Researcher: The binder, an antibody Fv, covers a helix and the neighbouring loops and strands of the UPF0102 protein Amet_2739, from Eubacteriales.

Target: MSKSLGELGERIIGQYLEKKGYRLIETNYRTKLGEIDIIAYKGTIIAFVEVKTRRSQSYGMPCEAVNWQKQQRLHRVASHYIARKGLINYDFRFDVAEVIIGKEKKIHYINNAF

Starting design: VH: QVQLVQSGAEVKKPGSSVKVSCKASGGTSNYLSISWVRQAPGQGLEWMGWINTYYDLINYAQKFQGRVIITADESSNTAYMELNSLKSEDTAVYYCAKVYTVFKVFRGQKAERYIDIWGQGTMVTVSS VL: DIVLTQTPLSLPVSLGDQASISCRSSQSHLKIFDNTDVHWYLQKPGQSPKLLIYKISNRYSGVPDRFSGSGSGTDFTLKISRVEAEDLGVYFCSQDYEANRITFGAGTKLELK

Predicted structure:
């Protein structure tokens, strides 16, 4: 079942997070304000993960920080999730993961990116 | 400084419905976060549900699912609780209570939620 | 739903006594993803409940330091170091367990001997 490049990258990061001991809570959590690609937890930490995927021969920009407008949308989407689930007494973290897919896959994972 | 003022006492017949209002004043928020809690005479507190208008969330206690409707009107800063198909065991004081909420997205801070301010209560009596 | 068991249901005291009220949860607060808080309320005769202690051990604004809360797992305690007349009434614990759900203990009546 072939999927978009973005879906492949999210699967790769999901597996990466699981190998690091995270439990995946949600994938593609969507609201009217936007979407969070992966929500995962480990211990008292809940990570909201933005996944950026590209092929090694893409003409896309280098891995960039999530822009301020997208950061605000992600914060609002996360706040809705937190409120909906009543996630009191957790530590929240916003991470960015870049996946470069070519002959080898390369992962660049940034904790607390924003 | 936040005050919750509820509508007056009501006497109802079995099988009817009641709608209690709860007006918030003195607050700094544009949204309502209100729980409803009842107390039968001589009994403890029983949570009925919660509404949060900022997140468009409504949750009901399982016991009341299907009989209770909680709504809010932000323009009048008023929340409402409607209980249907009343029975004599629904005789109680009905409280509205403000739920203090902080849902943080910044690292180093945690989300908080607790009831901090209660209304004066509304006595609802269900008798033949 | 979670059941909170308060003991005792009635606690007769003399003014100046120490008092201790227990609240036991049917479910551990250490569950992953079911993280939760326990709070304490006092309902004086003829009044609405009022918040005393939030999040296990934090005194709400204006609550005297003779009140303290503690606990972990399934066992929580409210203590009053020296009971005063204004402390008489019914004490309730509450627990949040599924984000937006709350349950209350049955209450403990603190009353004069």
């Amino acid at each position: 079942m072939s999927k978009s490049l973005g879906e492949l990258g999210e699967r790769i990061i999901g597996q990466y997070l699981e190998k690091k001991g995270y439990r995946l809570i949600e994938t593609n959590y969507r609201t009217k304000l936007g979407e969070i690609d992966i929500i995962a937890y480990k211990g008292t930490i809940i990570a909201f993960v933005e996944v950026k995927t590209r092929r090694s021969q893409s003409y896309g920009m280098p891995c960039e920080a999530v822009n301020w407008q997208k950061q605000q949308r992600l914060h609002r989407v996360a706040s809705h999730y937190i409120a909906r689930k009543g996630l009191i007494n957790y530590d929240f973290r916003f991470d960015v993961a870049e996946v470069i897919i070519g002959k080898e896959k390369k992962i660049h994972y940034i904790n607390n990116a924003f | 400084q936040v005050q919750l003022v509820q509508s007056g006492a009501e006497v109802k017949k079995p099988g009817s419905s009641v709608k209690v209002s709860c007006k918030a004043s003195g607050g700094t928020s544009n949204y309502l976060s209100i729980s409803w809690v009842r107390q039968a005479p001589g009994q403890g507190l029983e949570w009925m549900g919660w509404i949060n208008t900022y997140y468009d969330l409504i949750n009901y206690a399982q016991k009341f699912q299907g009989r209770v409707i909680i709504t809010a009107d932000e323009s009048s800063n008023t929340a409402y609780m409607e209980l249907n198909s009343l029975k004599s065991e629904d005789t109680a004081v009905y409280y509205c209570a403000k739920v203090y909420t902080v849902f943080k997205v910044f690292r180093g801070q945690k989300a908080e939620r607790y009831i901090d301010i209660w209304g004066q209560g509304t006595m609802v009596t269900v008798s033949s | 739903d979670i059941v909170l068991t308060q003991t005792p249901l009635s606690l007769p005291v003399s003014l100046g006594d120490q008092a201790s009220i227990s609240c036991r949860s049917s479910q551990s607060h250490l569950k992953i993803f079911d993280n939760t808080d326990v709070h304490w309320y006092l309902q004086k005769p003829g009044q609405s409940p009022k918040l005393l202690i939030y999040k296990i051990s934090n005194r709400y604004s204006g609550v005297p330091d003779r009140f303290s809360g503690s606990g972990s797992g399934t066992d929580f305690t409210l203590k009053i170091s020296r009971v005063e007349a204004e402390d008489l009434g019914v004490y309730f614990c509450s627990q949040d367990y599924e984000a937006n759900r709350i349950t209350f203990g049955a209450g403990t009546k603190l009353e004069l001997k």

How should I read the results?

Modeller: All structures and outcomes here are computed, and none comes from an experiment. Numbering runs sequentially along each chain rather than by an antibody scheme. Binder residues are marked heavy-chain or light-chain; the rest are the target's.

Researcher: Heavy-chain Val105, in CDR-H3, packs against His75, Ser79 and Phe94. What does V105S do?

Modeller: Predicted binding is essentially unchanged, so the starting design remains the current lead. Serine keeps the Phe94 contact and hydrogen-bonds to His75, perhaps offsetting the lost packing on Ser79.

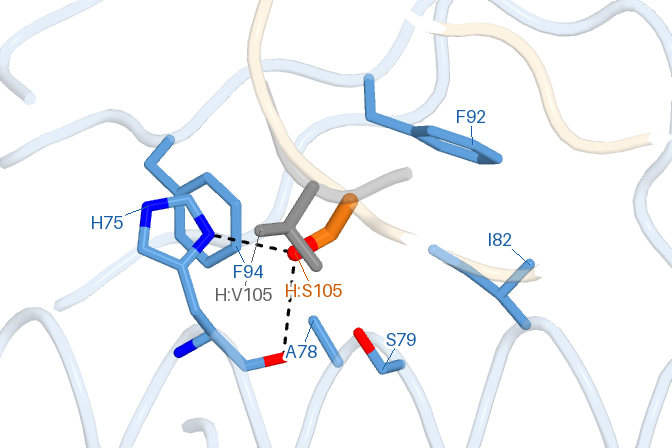
Heavy-chain V105S near His75, Ser79 and Phe94, with the old side chain gray, the new one orange and target residues blue. The close-ups each come from a single predicted structure, whose polar contacts are dashed; the description keeps to bonds found in a majority of the models.

Researcher: Heavy-chain Gln109, in the same loop, only grazes Tyr90 and Phe92. And Q109N?

Modeller: It is expected to bind about as well, and is not kept. The shorter amide grazes the same residues, suggesting a peripheral position.

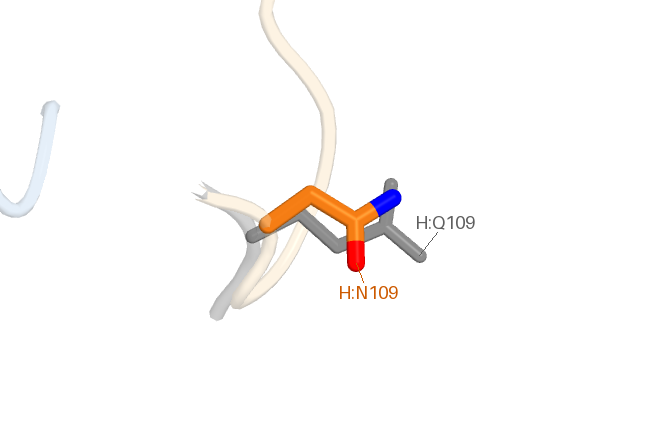
Heavy-chain Q109N, with no target residue close enough to draw.

Researcher: Heavy-chain Tyr55, in CDR-H2, lies against Ser79, His80 and Ala83, with a backbone hydrogen bond to His80. Heavy-chain Phe103, in CDR-H3, rests on Ile82 and Ala83. What about Y55S with F103L?

Modeller: The pair is predicted to impair binding and is dropped. No reliable pose emerges, but both mutations remove rings from the helix, so lost packing is plausible.

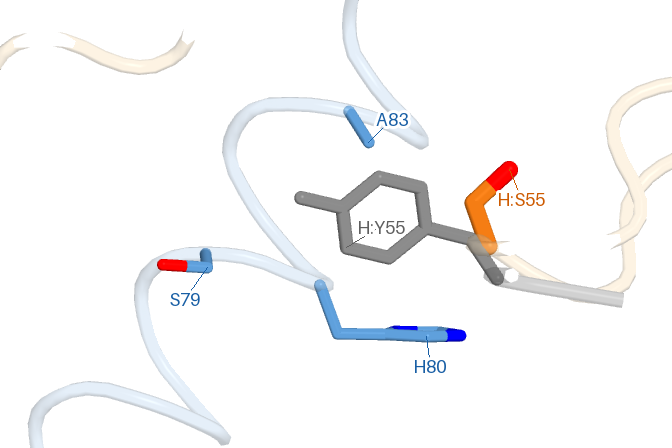
Heavy-chain Y55S, overlaid on the earlier pose, beside Ser79, His80 and Ala83.

Researcher: And heavy-chain F103L alone, at that Ile82 and Ala83 contact?

Modeller: Predicted binding holds level, and the current lead stays. Leucine only brushes Ser79, while heavy-chain Val105 picks up Ile82. This ring seems dispensable, which points to Y55S, or the combination, in the previous mutant.

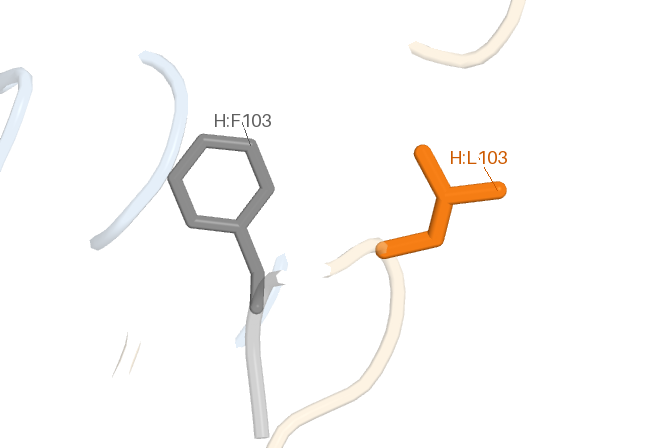
Heavy-chain F103L, with the old binder overlaid on the new pose and no target residue near enough to show.

Researcher: Heavy-chain Lys110, in CDR-H3, touches Asn89 and forms a salt bridge with Asp91. Suppose K110R joins heavy-chain Y55L at the helix.

Modeller: That mutant is expected to be a much weaker binder and is set aside. Its pose is uncertain. Arginine keeps the positive charge, so I suspect the missing tyrosine, though neither mutation is isolated.

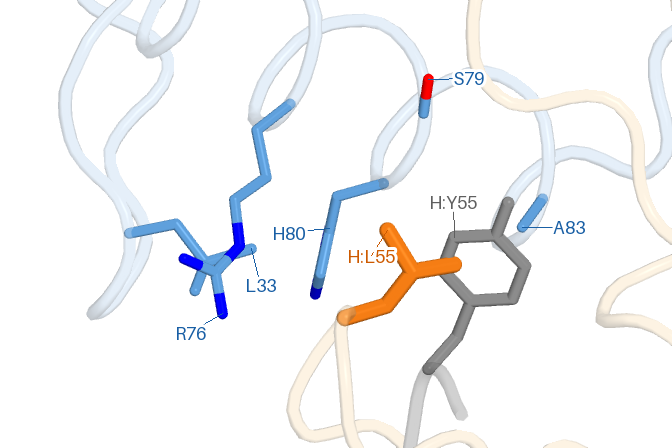
Heavy-chain Y55L near Ser79, His80 and Ala83.

Researcher: Light-chain Phe33, in CDR-L1, nestles against Ile25 and Leu87. How does F33T fare with heavy-chain Y55K, again at the helix?

Modeller: Together they are predicted to impair binding severely, and both are discarded. There is no dependable pose. Threonine may be too small to cover that hydrophobic patch, and lysine lacks tyrosine's flat face; either could matter.

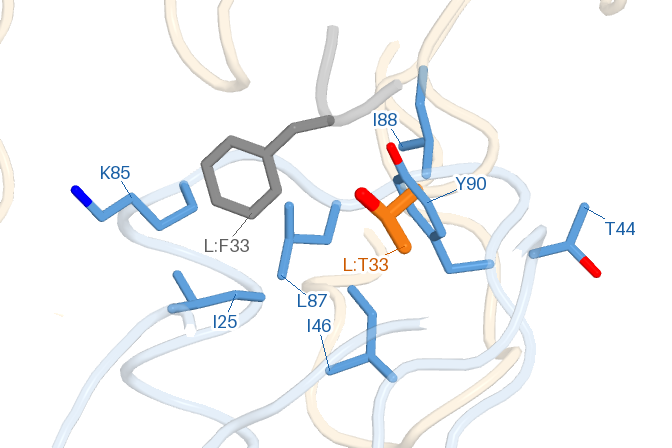
Light-chain F33T, overlaid on the earlier pose, near Ile25, Ile46 and Leu87.

Researcher: Heavy-chain Leu57, in CDR-H2, packs against Ala83 and Arg84. What happens with L57F?

Modeller: A weaker binder is expected, so leucine stays. The pose is unresolved, but a rigid ring may fit this spot less well than a branched aliphatic chain.

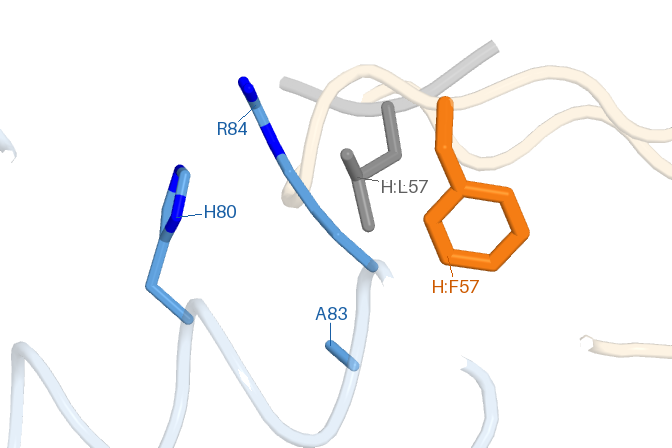
Heavy-chain L57F beside His80, Ala83 and Arg84.

Researcher: Heavy-chain Arg107, in CDR-H3, touches Asn112. Light-chain Asp37, in CDR-L1, contacts Ile88 and hydrogen-bonds to Asn89. What if they become R107F and D37Y?

Modeller: This is predicted to impair binding and is not adopted. With no trustworthy pose, I can only infer that one or both bulky rings suit these asparagine contacts poorly.

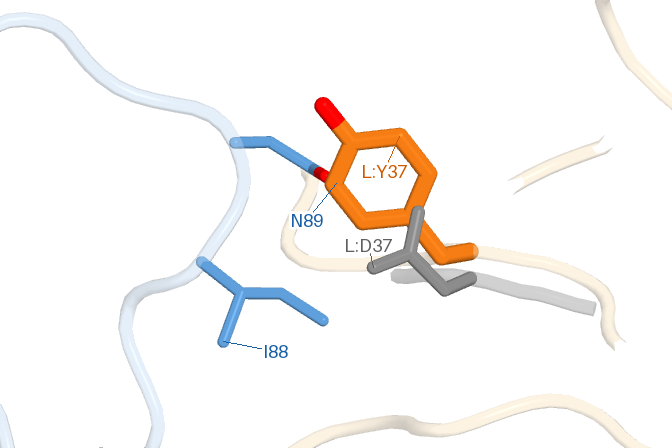
Light-chain D37Y beside Ile88 and Asn89.

Researcher: Back at heavy-chain Leu57, against Ala83 and Arg84, what about L57Q?

Modeller: Expect a far weaker binder; the current lead stands. No pose is convincing. A polar amide probably cannot replace leucine's hydrophobic packing on the helix.

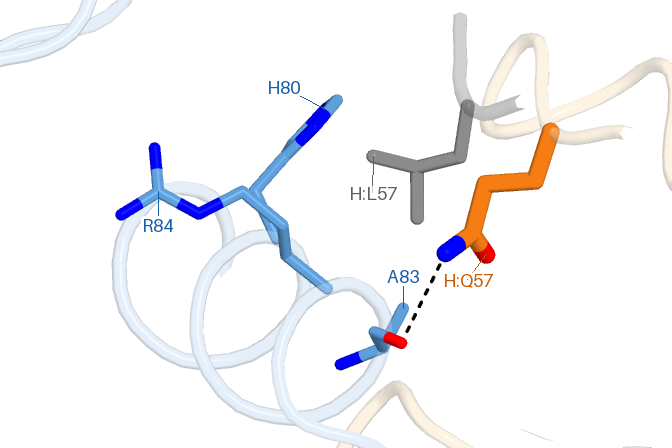
Heavy-chain L57Q beside His80, Ala83 and Arg84.

Researcher: Heavy-chain Ala111, in CDR-H3, touches Ile88, as does light-chain Asp37 beside its bond to Asn89. How do A111D and D37S do together?

Modeller: They are predicted to impair binding sharply and are left behind. The pose is unsettled. A carboxylate against hydrophobic Ile88 could be costly, and serine may not reach Asn89, but the effects cannot be separated.

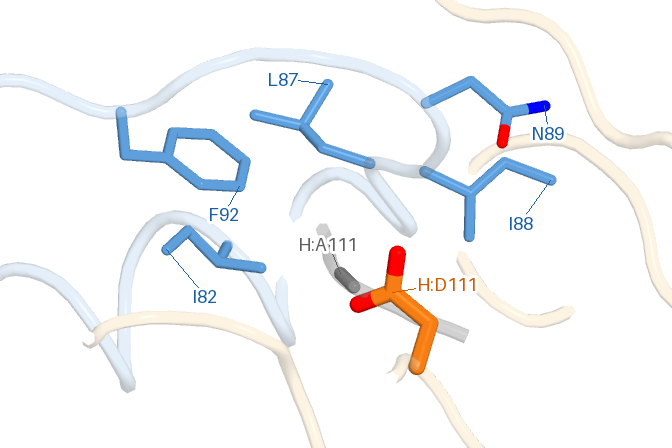
Heavy-chain A111D near Ile88, Asn89 and Phe92.

Researcher: Heavy-chain Lys104, in CDR-H3, barely reaches Phe92, and light-chain Ala99, in CDR-L3, skims Arg84 and Lys85. What about K104Y with A99Y?

Modeller: This mutant is expected to be a stronger binder and becomes the current lead. Heavy-chain Tyr104 hydrogen-bonds to Gln72 and packs against His75, Arg76 and Ser79. Light-chain Tyr99 lies against Lys85 and hydrogen-bonds to it, including backbone to backbone, although light-chain Asn100 loses its bond to the Arg84 backbone. The rings seem to cover underused surface, but neither earns separate credit.

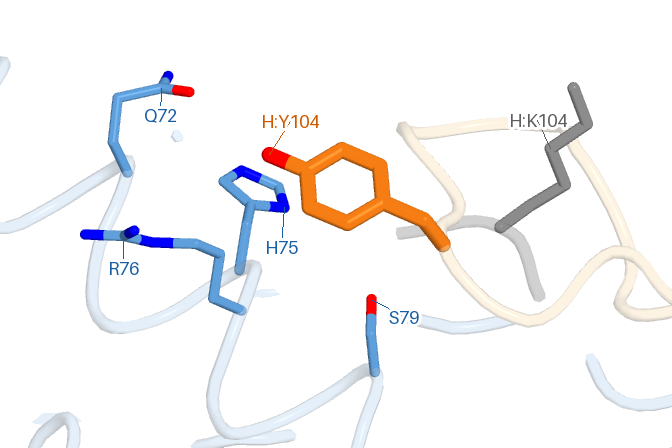
Heavy-chain K104Y beside Gln72, His75, Arg76 and Ser79.

Researcher: Heavy-chain Val105 now packs against Phe92. And V105I?

Modeller: It is predicted to improve binding and is carried forward. Isoleucine keeps Phe92 and adds a backbone hydrogen bond to His75, while heavy-chain Phe103 loses one to Ser79 and light-chain Tyr99 one to Lys85. The extra carbon may seat the loop better, though serine's earlier tolerance suggests hydrophobicity is not essential.

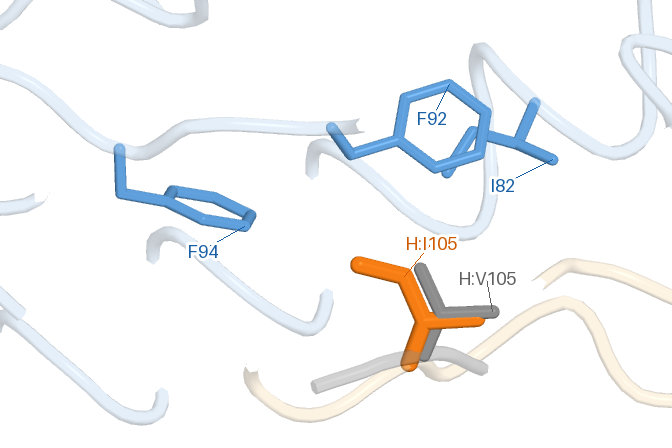
Heavy-chain V105I near Ile82, Phe92 and Phe94.

Researcher: In CDR-L1, light-chain Lys31 has no lasting contact and light-chain Asp34 just grazes Tyr90. What do K31G and D34P do?

Modeller: A stronger binder is expected, and both join the current lead. Glycine makes no steady contact and proline only brushes Tyr41 and Tyr90, so the pair may act through loop shape. Light-chain Phe33 gains packing on Lys85, light-chain Asn35 gains a backbone hydrogen bond to Tyr90, and light-chain Tyr99 regains its Lys85 bond. Light-chain Asp37 loses its hold on Ile88 and Asn89.

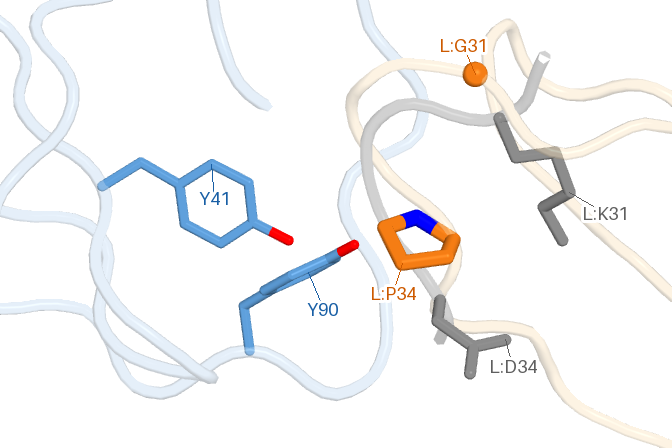
Light-chain D34P and K31G, with Tyr41 and Tyr90.

Researcher: Heavy-chain Leu57 still sits on Ala83 and Arg84. What about L57Y?

Modeller: That is predicted to impair binding greatly, so leucine remains. Tyrosine touches the same residues, but contacts shift elsewhere. Heavy-chain Ile105 loses its His75 bond and light-chain Ile32 and Phe33 lose contacts with Tyr41, despite some gains in CDR-H3. The larger ring may nudge the whole binder.

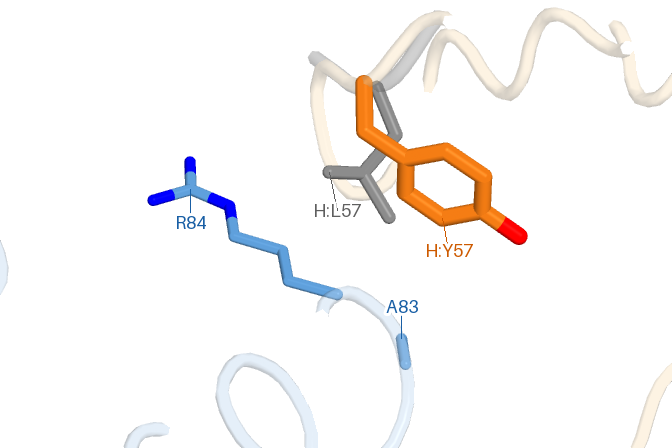
Heavy-chain L57Y beside Ala83 and Arg84.

Researcher: Light-chain Asp37 now hardly touches Ile88 and Asn89. And D37L?

Modeller: It is expected to be a much weaker binder and is not kept. Leucine packs against both, and CDR-H3 gains packing on Ile82 and Ile88, but light-chain Asn35 loses its hydrogen bonds to Asn89 and Tyr90 and its packing on Tyr90. Aspartate may help position that loop.

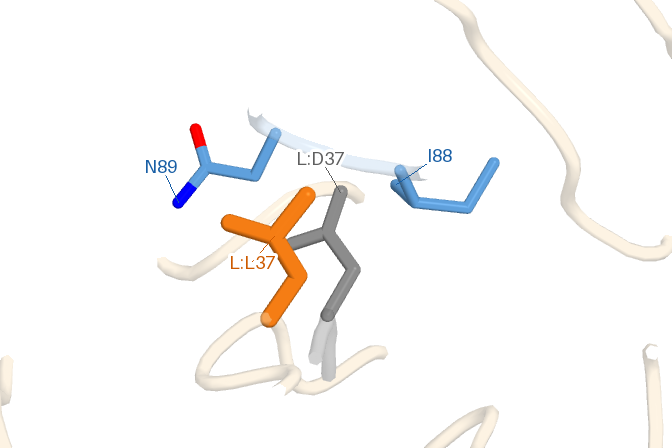
Light-chain D37L beside Ile88 and Asn89.

Researcher: Which design comes out best?

Modeller: The one with heavy-chain K104Y and V105I and light-chain K31G, D34P and A99Y. It is expected to be a far stronger binder than the start, with moderate confidence in the modelled interface.

Final design: VH: QVQLVQSGAEVKKPGSSVKVSCKASGGTSNYLSISWVRQAPGQGLEWMGWINTYYDLINYAQKFQGRVIITADESSNTAYMELNSLKSEDTAVYYCAKVYTVFYIFRGQKAERYIDIWGQGTMVTVSS VL: DIVLTQTPLSLPVSLGDQASISCRSSQSHLGIFPNTDVHWYLQKPGQSPKLLIYKISNRYSGVPDRFSGSGSGTDFTLKISRVEAEDLGVYFCSQDYEYNRITFGAGTKLELK

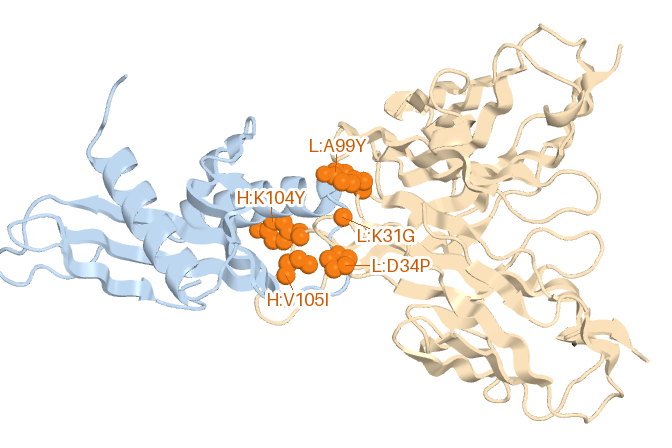
The final complex, target pale blue and binder pale orange, with side chains that differ from the start as orange spheres.

Researcher: So what does this target want?

Modeller: Along the helix, the predictions favor tyrosines at heavy-chain 55 and 104 and light-chain 99, leucine at heavy-chain 57, and isoleucine at heavy-chain 105 against Phe92. The tyrosine evidence comes only from paired mutations. Heavy-chain 103 and 109 tolerate conservative changes.

Beyond the helix, they favor light-chain Phe33 on the hydrophobic patch around Ile25 and Leu87, light-chain Asn35 and Thr36 hydrogen-bonding along Asn89 and Tyr90, and the glycine and proline pair in that loop. Heavy-chain Lys110 supplies a positive charge opposite Asp91.

Avoid rings or glutamine at heavy-chain 57, and be wary of replacing heavy-chain Tyr55 or light-chain Asp37. Extra local packing seems a poor trade when it disturbs neighbouring hydrogen bonds.